Biochemist: A methionine at the very start of the target chain nestles against our nanobody. The target is a TTF-type domain-containing protein from Mesangiospermae, possibly just one domain of it: MVDILLQKGPKRDKSIRHGPRDKISRRFSATAYSRVLPNGETCDREWLVYSKDLDKIFCFCCKLLRKGLVRGSLANEGFSDWIHLSGRLQQHETSREHVTNMSTWYDLRTRLKNNQTIDKVAQ

The starting nanobody is: QVQLVESGGGLVQAGGSLRLSCAASGRTSSVDLIGWFRQAPGKEREIVGAILNIDDNTYYADSVRGRVTISRDYAQNTVYLQMNSLKPEDTAVYYCAAKVLRLTPSGLLLTNFDYWGQGTQVTVSS

Predicted structure:
């Protein structure tokens, strides 16, 4: 069951382009899902999910794969300080915990995909 | 800790609908996953479905897929199990359970839920 949720990855409502504005007119924007690489190409932040009910973002893998107490709102209560979003994403993406959890998550999804393929052939 | 209280069980005719509620209290902010389980007489307890806290993504067991919906009222810390097109084989005690996701030292994610409600009886008559 949890393996299926991890395999599916975060559920994103693609109809949401923006969240509500805060007092200084900042908000979540769906552009946060994309990181611009040094060569100008973009890649998806597969780990990022926005909760409309909470008006917060979370790191999917750090939330699900945390070991004991993990610091940072992205792995706990959620992040909504939109003016500092770019800095927080950069700090989080380079943190030891995030890098480890991304690796664990990627390996798990690869094992489940290969196991599912092998099971279909063996059936 | 986390306390879970189910409600909404009862007697219902086949083809009918029923909504179960799971009210959570205590340290609910640490809960990652709320699951619904059931145990029919003489059978092993089985999962019905689950909802993930951070994105409301859901899982449903094949035996109930298409007939049940799990939803959440975040403000009231309550998770619902809506059951439609009920059959006599849906007769069971239904349990709400909560999981705090944690990677074990061996890297195994989880198999058991951490907190359990007392259960609520659902009886589906013909």
């Amino acid at each position: 069951m949890v393996d299926i949720l991890l395999q599916k990855g975060p559920k994103r409502d693609k109809s949401i382009r923006h969240g509500p504005r805060d007092k200084i007119s900042r908000r979540f924007s769906a552009t946060a899902y994309s990181r611009v690489l040094p060569n100008g190409e973009t890649c998806d932040r597969e780990w990022l999910v926005y909760s409309k009910d909470l008006d917060k973002i979370f790191c999917f893998c750090c939330k699900l794969l945390r070991k004991g107490l993990v610091r940072g709102s992205l792995a706990n209560e959620g992040f909504s300080d939109w003016i500092h979003l770019s800095g927080r994403l950069q700090q989080h993406e380079t943190s030891r915990e995030h890098v480890t959890n991304m690796s664990t998550w990627y390996d798990l999804r690869t094992r489940l995909k290969n196991n599912q393929t092998i099971d279909k052939v063996a059936q | 800790q986390v306390q879970l209280v189910e409600s909404g069980g009862g007697l219902v005719q086949a083809g009918g609908s029923l909504r179960l509620s799971c009210a959570a209290s205590g340290r609910t902010s640490s809960v990652d996953l709320i699951g619904w389980f059931r145990q029919a007489p003489g059978k092993e307890r089985e999962i019905v479905g689950a909802i993930l806290n951070i994105d409301d993504n859901t899982y449903y067991a094949d035996s109930v897929r298409g007939r049940v919906t799990i939803s959440r009222d975040y403000a009231q810390n309550t998770v619902y199990l809506q059951m439609n097109s009920l059959k006599p084989e849906d007769t069971a005690v239904y349990y709400c359970a909560a999981k705090v996701l944690r990677l074990t030292p061996s890297g195994l994610l989880l198999t058991n839920f951490d907190y359990w409600g007392q259960g609520t009886q659902v009886t589906v008559s013909s």

Structural biologist: Every structure and binding outcome here is predicted, not measured. Numbering runs sequentially along each chain, without an antibody scheme, and replacements are always in the nanobody.

Biochemist: What does D56N/N57Y do in CDR2?

Structural biologist: D56 sits near the target's like-charged D53, while N57 touches target L5 and K11 and hydrogen-bonds to K8. The mutant comes out far behind in the prediction, with no reliable pose. Tyrosine may be too bulky there.

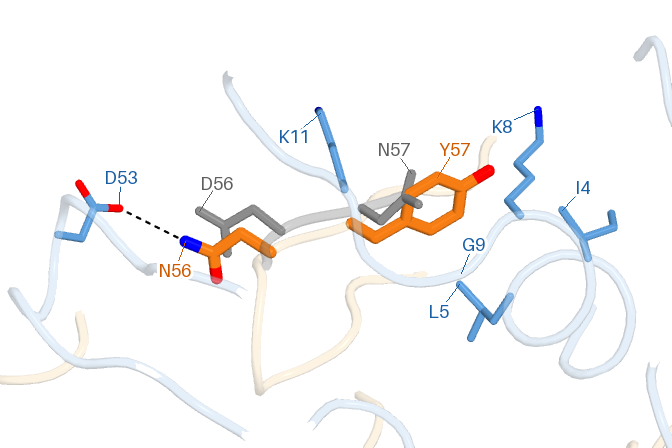
D56N/N57Y, with old side chains gray, new ones orange, and target residues including L5, K8, K11 and D53 blue. These views use one predicted model apiece and draw its polar contacts as dashes; a bond that most other predictions lack is treated as absent in the text.

Biochemist: And L33Y/N57Y?

Structural biologist: L33 in CDR1 rests on target M1, and N57 has the contacts just described. This greatly underperforms in silico, again without a dependable pose. N57Y is the shared suspect, though it never appears alone.

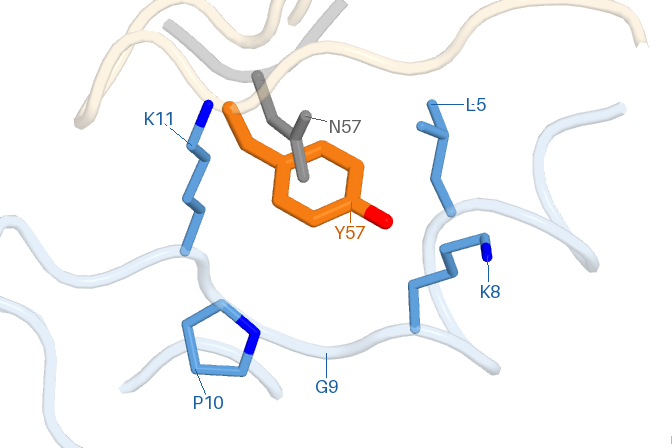
N57Y beside target L5, K8 and K11.

Biochemist: What about I54M?

Structural biologist: I54 in CDR2 lies against target F58, F60 and K63. The predicted effect is positive, and this becomes the working design. Methionine keeps those partners and adds target V49 and L64, probably because its longer, flexible chain reaches further across the hydrophobic patch. The pose shifts, costing binder D32 its salt bridge to target R66.

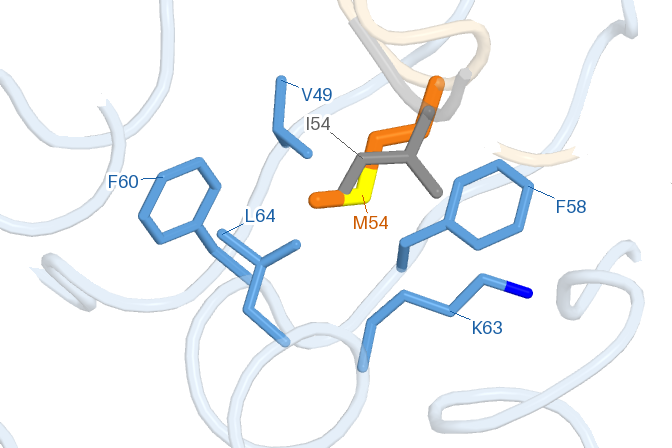
I54M among target V49, F58, F60, K63 and L64.

Biochemist: How does M54I/D55N fare?

Structural biologist: M54 covers that patch, and D55 touches target K11 and hydrogen-bonds to its backbone. This is a much poorer predicted binder, with no clear placement. Undoing the methionine likely contributes.

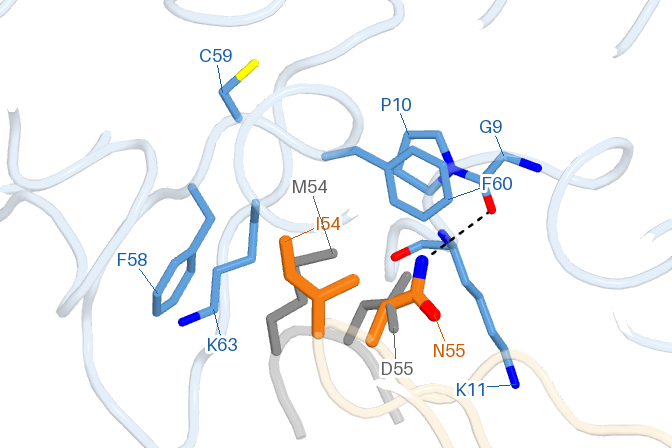
M54I/D55N near target K11, F58, F60 and K63.

Biochemist: And Y59W?

Structural biologist: Y59 in CDR2 leans on target M1 and I4. The predicted effect is strongly negative. No trustworthy pose emerges; perhaps the larger ring cannot fit with the loop arranged as it is.

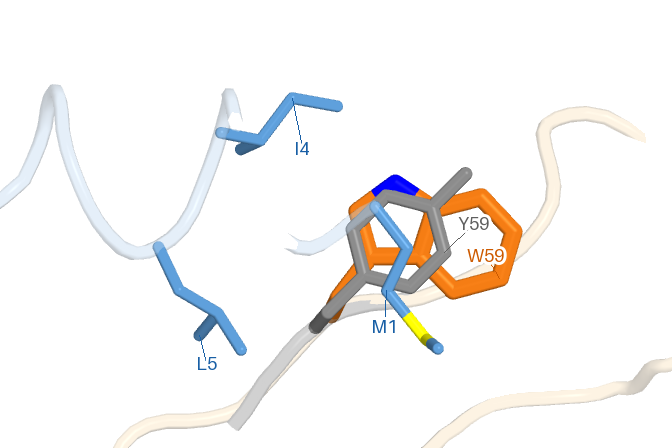
Y59W beside target M1, I4 and L5.

Biochemist: What happens with D56H/N57W/F113R?

Structural biologist: D56 neighbours target D53, and N57 touches target L5 and K11 while hydrogen-bonding to K8 and the G9 backbone. F113 in CDR3 has no stable partner. The mutant falls far behind in the prediction and cannot be placed reliably. Crowding at binder position 57 is again plausible.

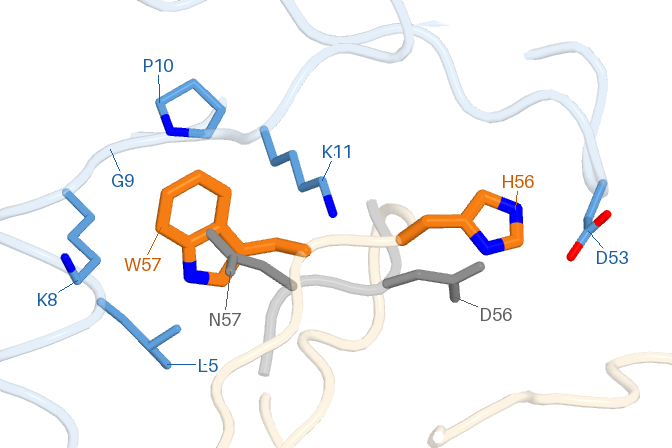
D56H/N57W near target K8, G9, K11 and D53.

Biochemist: And D55V/L108Y?

Structural biologist: D55 holds the target's K11 backbone, and binder L108 in CDR3 touches target L65. The pair underperforms badly in silico. Without a credible pose, I cannot separate the lost hydrogen bond from the added bulk.

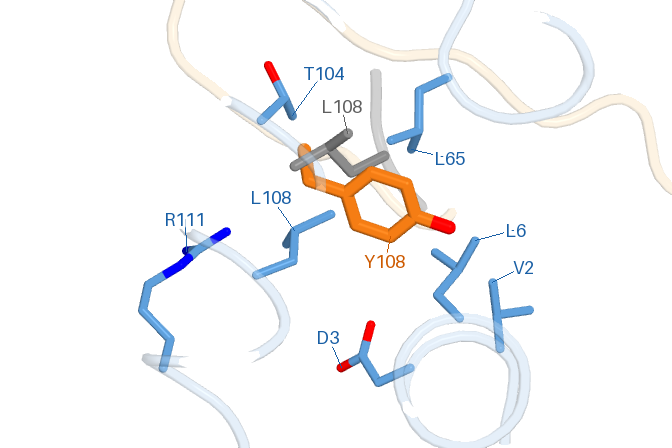
Binder L108Y near target V2, L6, L65 and R111.

Biochemist: What about D55L/Y59W?

Structural biologist: D55 still engages target K11, and Y59 target M1 and I4. This comes out ahead in the prediction, and both replacements are kept. The pose shifts: L55 meets target F58, F60, K63 and L64, while W59 adds target L5 to the tyrosine's partners. Binder D32 swaps its salt bridge from target K63 to R66. Since Y59W alone falls behind, D55L makes the difference, perhaps by settling the loop onto the hydrophobic patch and making room for tryptophan. Whether tryptophan itself helps is unresolved.

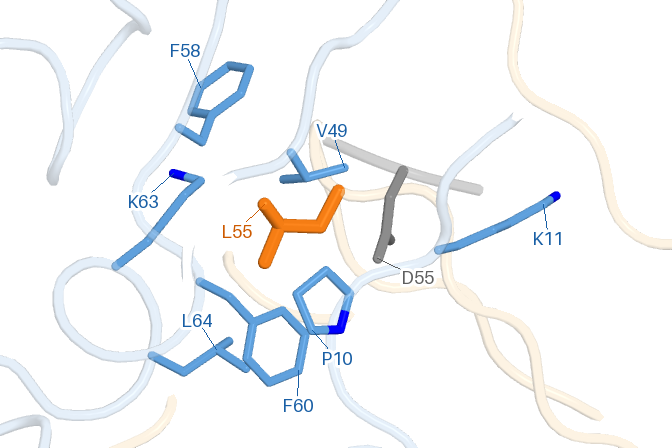
D55L with target K11, F58, F60, K63 and L64.

Biochemist: How about L52V/L110H/F113K?

Structural biologist: L52 in CDR2 contacts target L5, F60 and L64. In CDR3, L110 touches target V2, and F113 grazes target M1. The result is a poorer predicted binder. Valine retains only target L5, and neither histidine nor lysine finds a lasting partner, so lost hydrophobic contact is the likely cost.

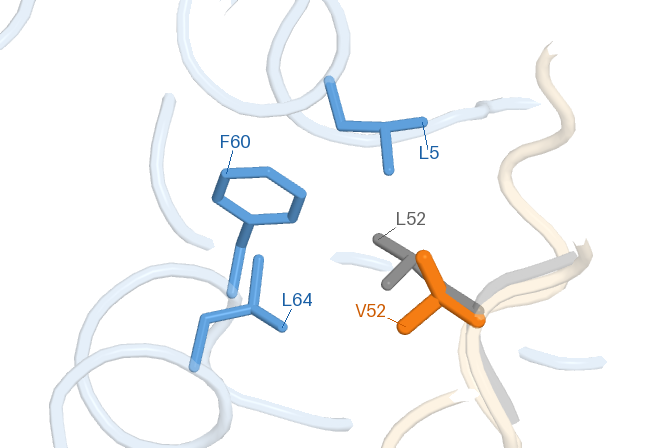
L52V beside target L5, F60 and L64.

Biochemist: And N112T?

Structural biologist: N112 in CDR3 makes no consistent target contact. The predicted effect is neutral, so the working design stays. Threonine finds no partner either, which probably explains it.

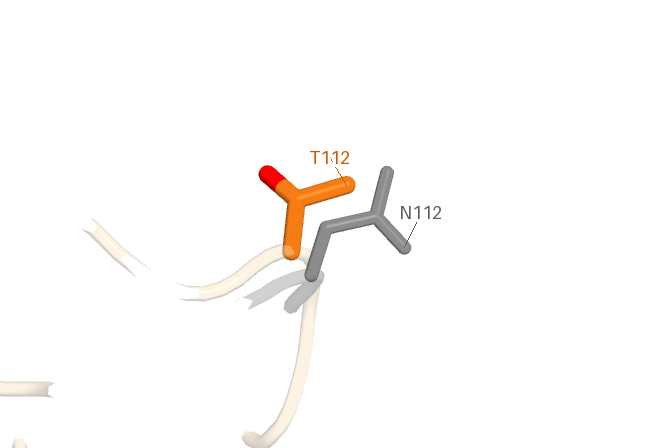
N112T, with no target residue close enough to draw.

Biochemist: What does M54I/L108V do?

Structural biologist: M54 now touches target L54, F58 and K63, and binder L108 touches target V2 and L6. In silico, the mutant underperforms by a wide margin. Isoleucine keeps the same partners, but valine loses target L6 and binder L55 loses target F58. Shorter, branched side chains may fit less snugly, though these modest changes hardly explain so large a drop.

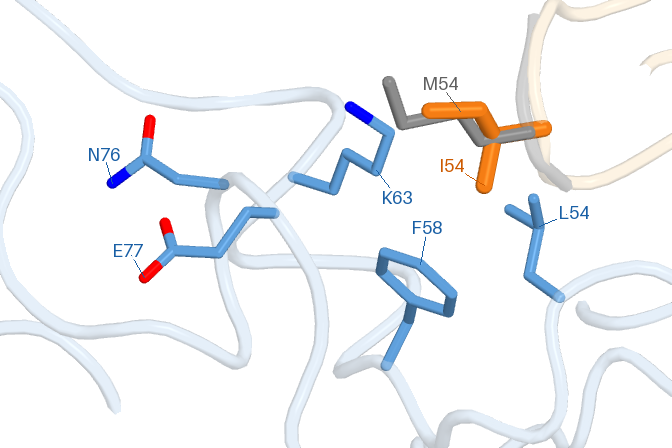
M54I among target L54, F58, K63 and E77.

Biochemist: And S30E/N57E/W59I?

Structural biologist: S30 in CDR1 brushes target R66, N57 hydrogen-bonds to the target's G9 backbone, and W59 covers target M1, I4 and L5. The predicted effect is sharply negative, with no convincing pose. Losing either the hydrogen bond or the broad ring could be responsible.

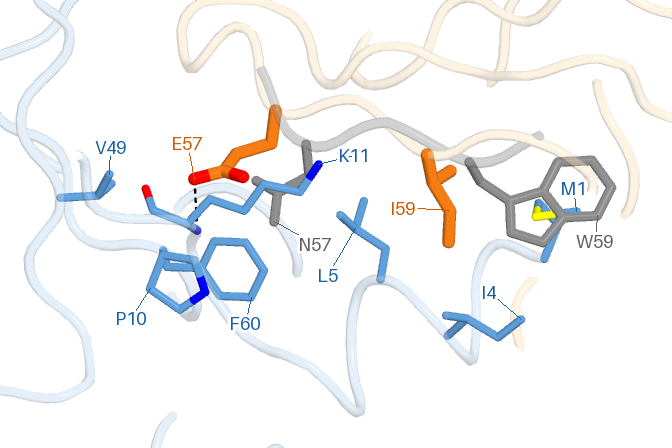
N57E/W59I near target M1, I4, L5 and K11.

Biochemist: What about L55W/S106Q?

Structural biologist: L55 sits on target F58, F60, K63 and L64, while S106 in CDR3 skims target R111 and D119. This is a far poorer predicted binder, and its placement is uncertain. Tryptophan may overfill the space leucine occupies, though S106Q could contribute.

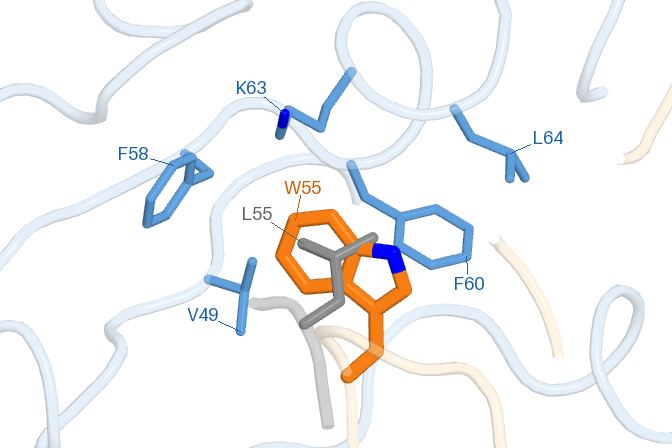
L55W among target F58, F60, K63 and L64.

Biochemist: How does K99S/P105D/N112T fare?

Structural biologist: None of these CDR3 residues touches the target steadily beforehand. The mutant outperforms the working design in silico and takes its place. D105 forms a salt bridge with target K67, T112 grazes target A122, and S99 has no partner. Nearby, the binder's G107 backbone hydrogen-bonds to target R111, and binder L108 reaches target I118. The new charge pair is an attractive explanation, but removing proline or lysine might also reshape the loop.

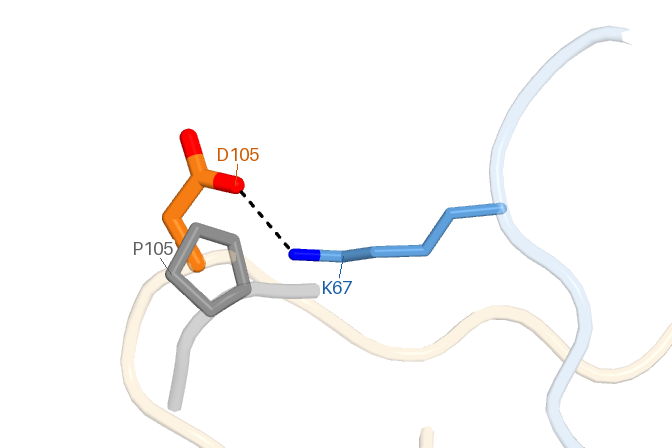
P105D beside target K67.

Biochemist: And N53A/F113V?

Structural biologist: N53 in CDR2 lightly touches target K63, and F113 now shares a backbone hydrogen bond with target A122. The pair comes out behind in the prediction. Alanine keeps its light contact, but valine only brushes target A122, suggesting that the lost backbone bond matters.

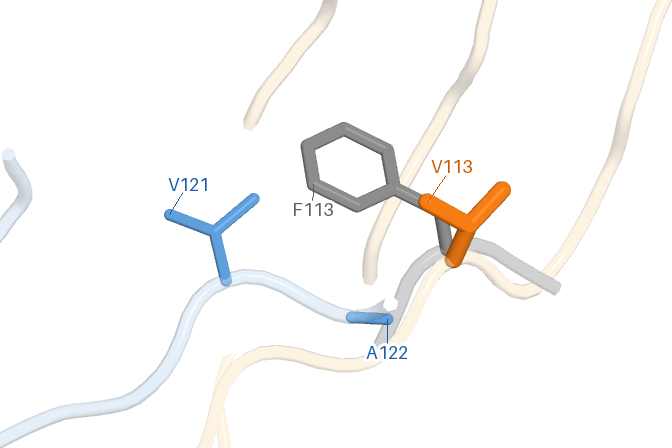
F113V beside target V121 and A122.

Biochemist: Which design is best overall?

Structural biologist: The one carrying I54M/D55L/Y59W/K99S/P105D/N112T, a far better predicted binder than the start, with a confidently modelled interface: QVQLVESGGGLVQAGGSLRLSCAASGRTSSVDLIGWFRQAPGKEREIVGAILNMLDNTWYADSVRGRVTISRDYAQNTVYLQMNSLKPEDTAVYYCAASVLRLTDSGLLLTTFDYWGQGTQVTVSS

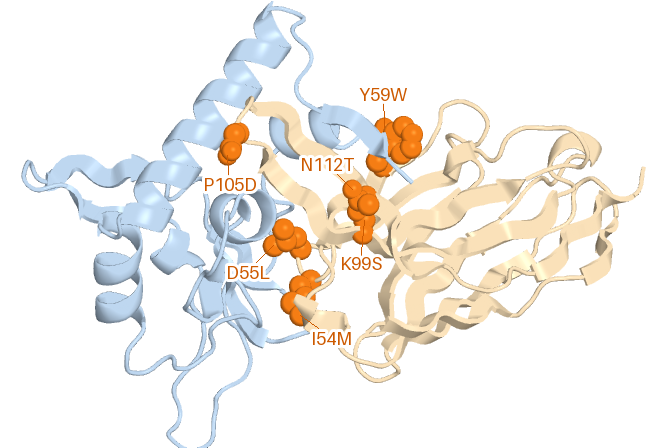
The final complex, with the target pale blue, the binder pale orange and side chains that differ from the start as orange spheres.

Biochemist: So what does this target want from a binder?

Structural biologist: The predictions favor medium-sized hydrophobic side chains in CDR2, with L52, M54 and L55 covering the patch formed by target F58, F60 and L64. Beside them, a small polar N57 bonds to the target backbone, and an aromatic residue at 59 covers target M1 and I4, with tryptophan favored only alongside L55.

Acidic D32 and D105 pair with target R66 and K67. In CDR3, leucines 108 and 109 supply hydrophobic contact, while the backbones of L109, T111 and F113 hydrogen-bond along target I118, K120 and A122.

The predictions lean against aromatics or glutamate at binder position 57, tryptophan at 55, isoleucine at 54, and valine at 52, 55, 108 or 113. Most of those warnings come from combined replacements, so the blame on any single one remains tentative.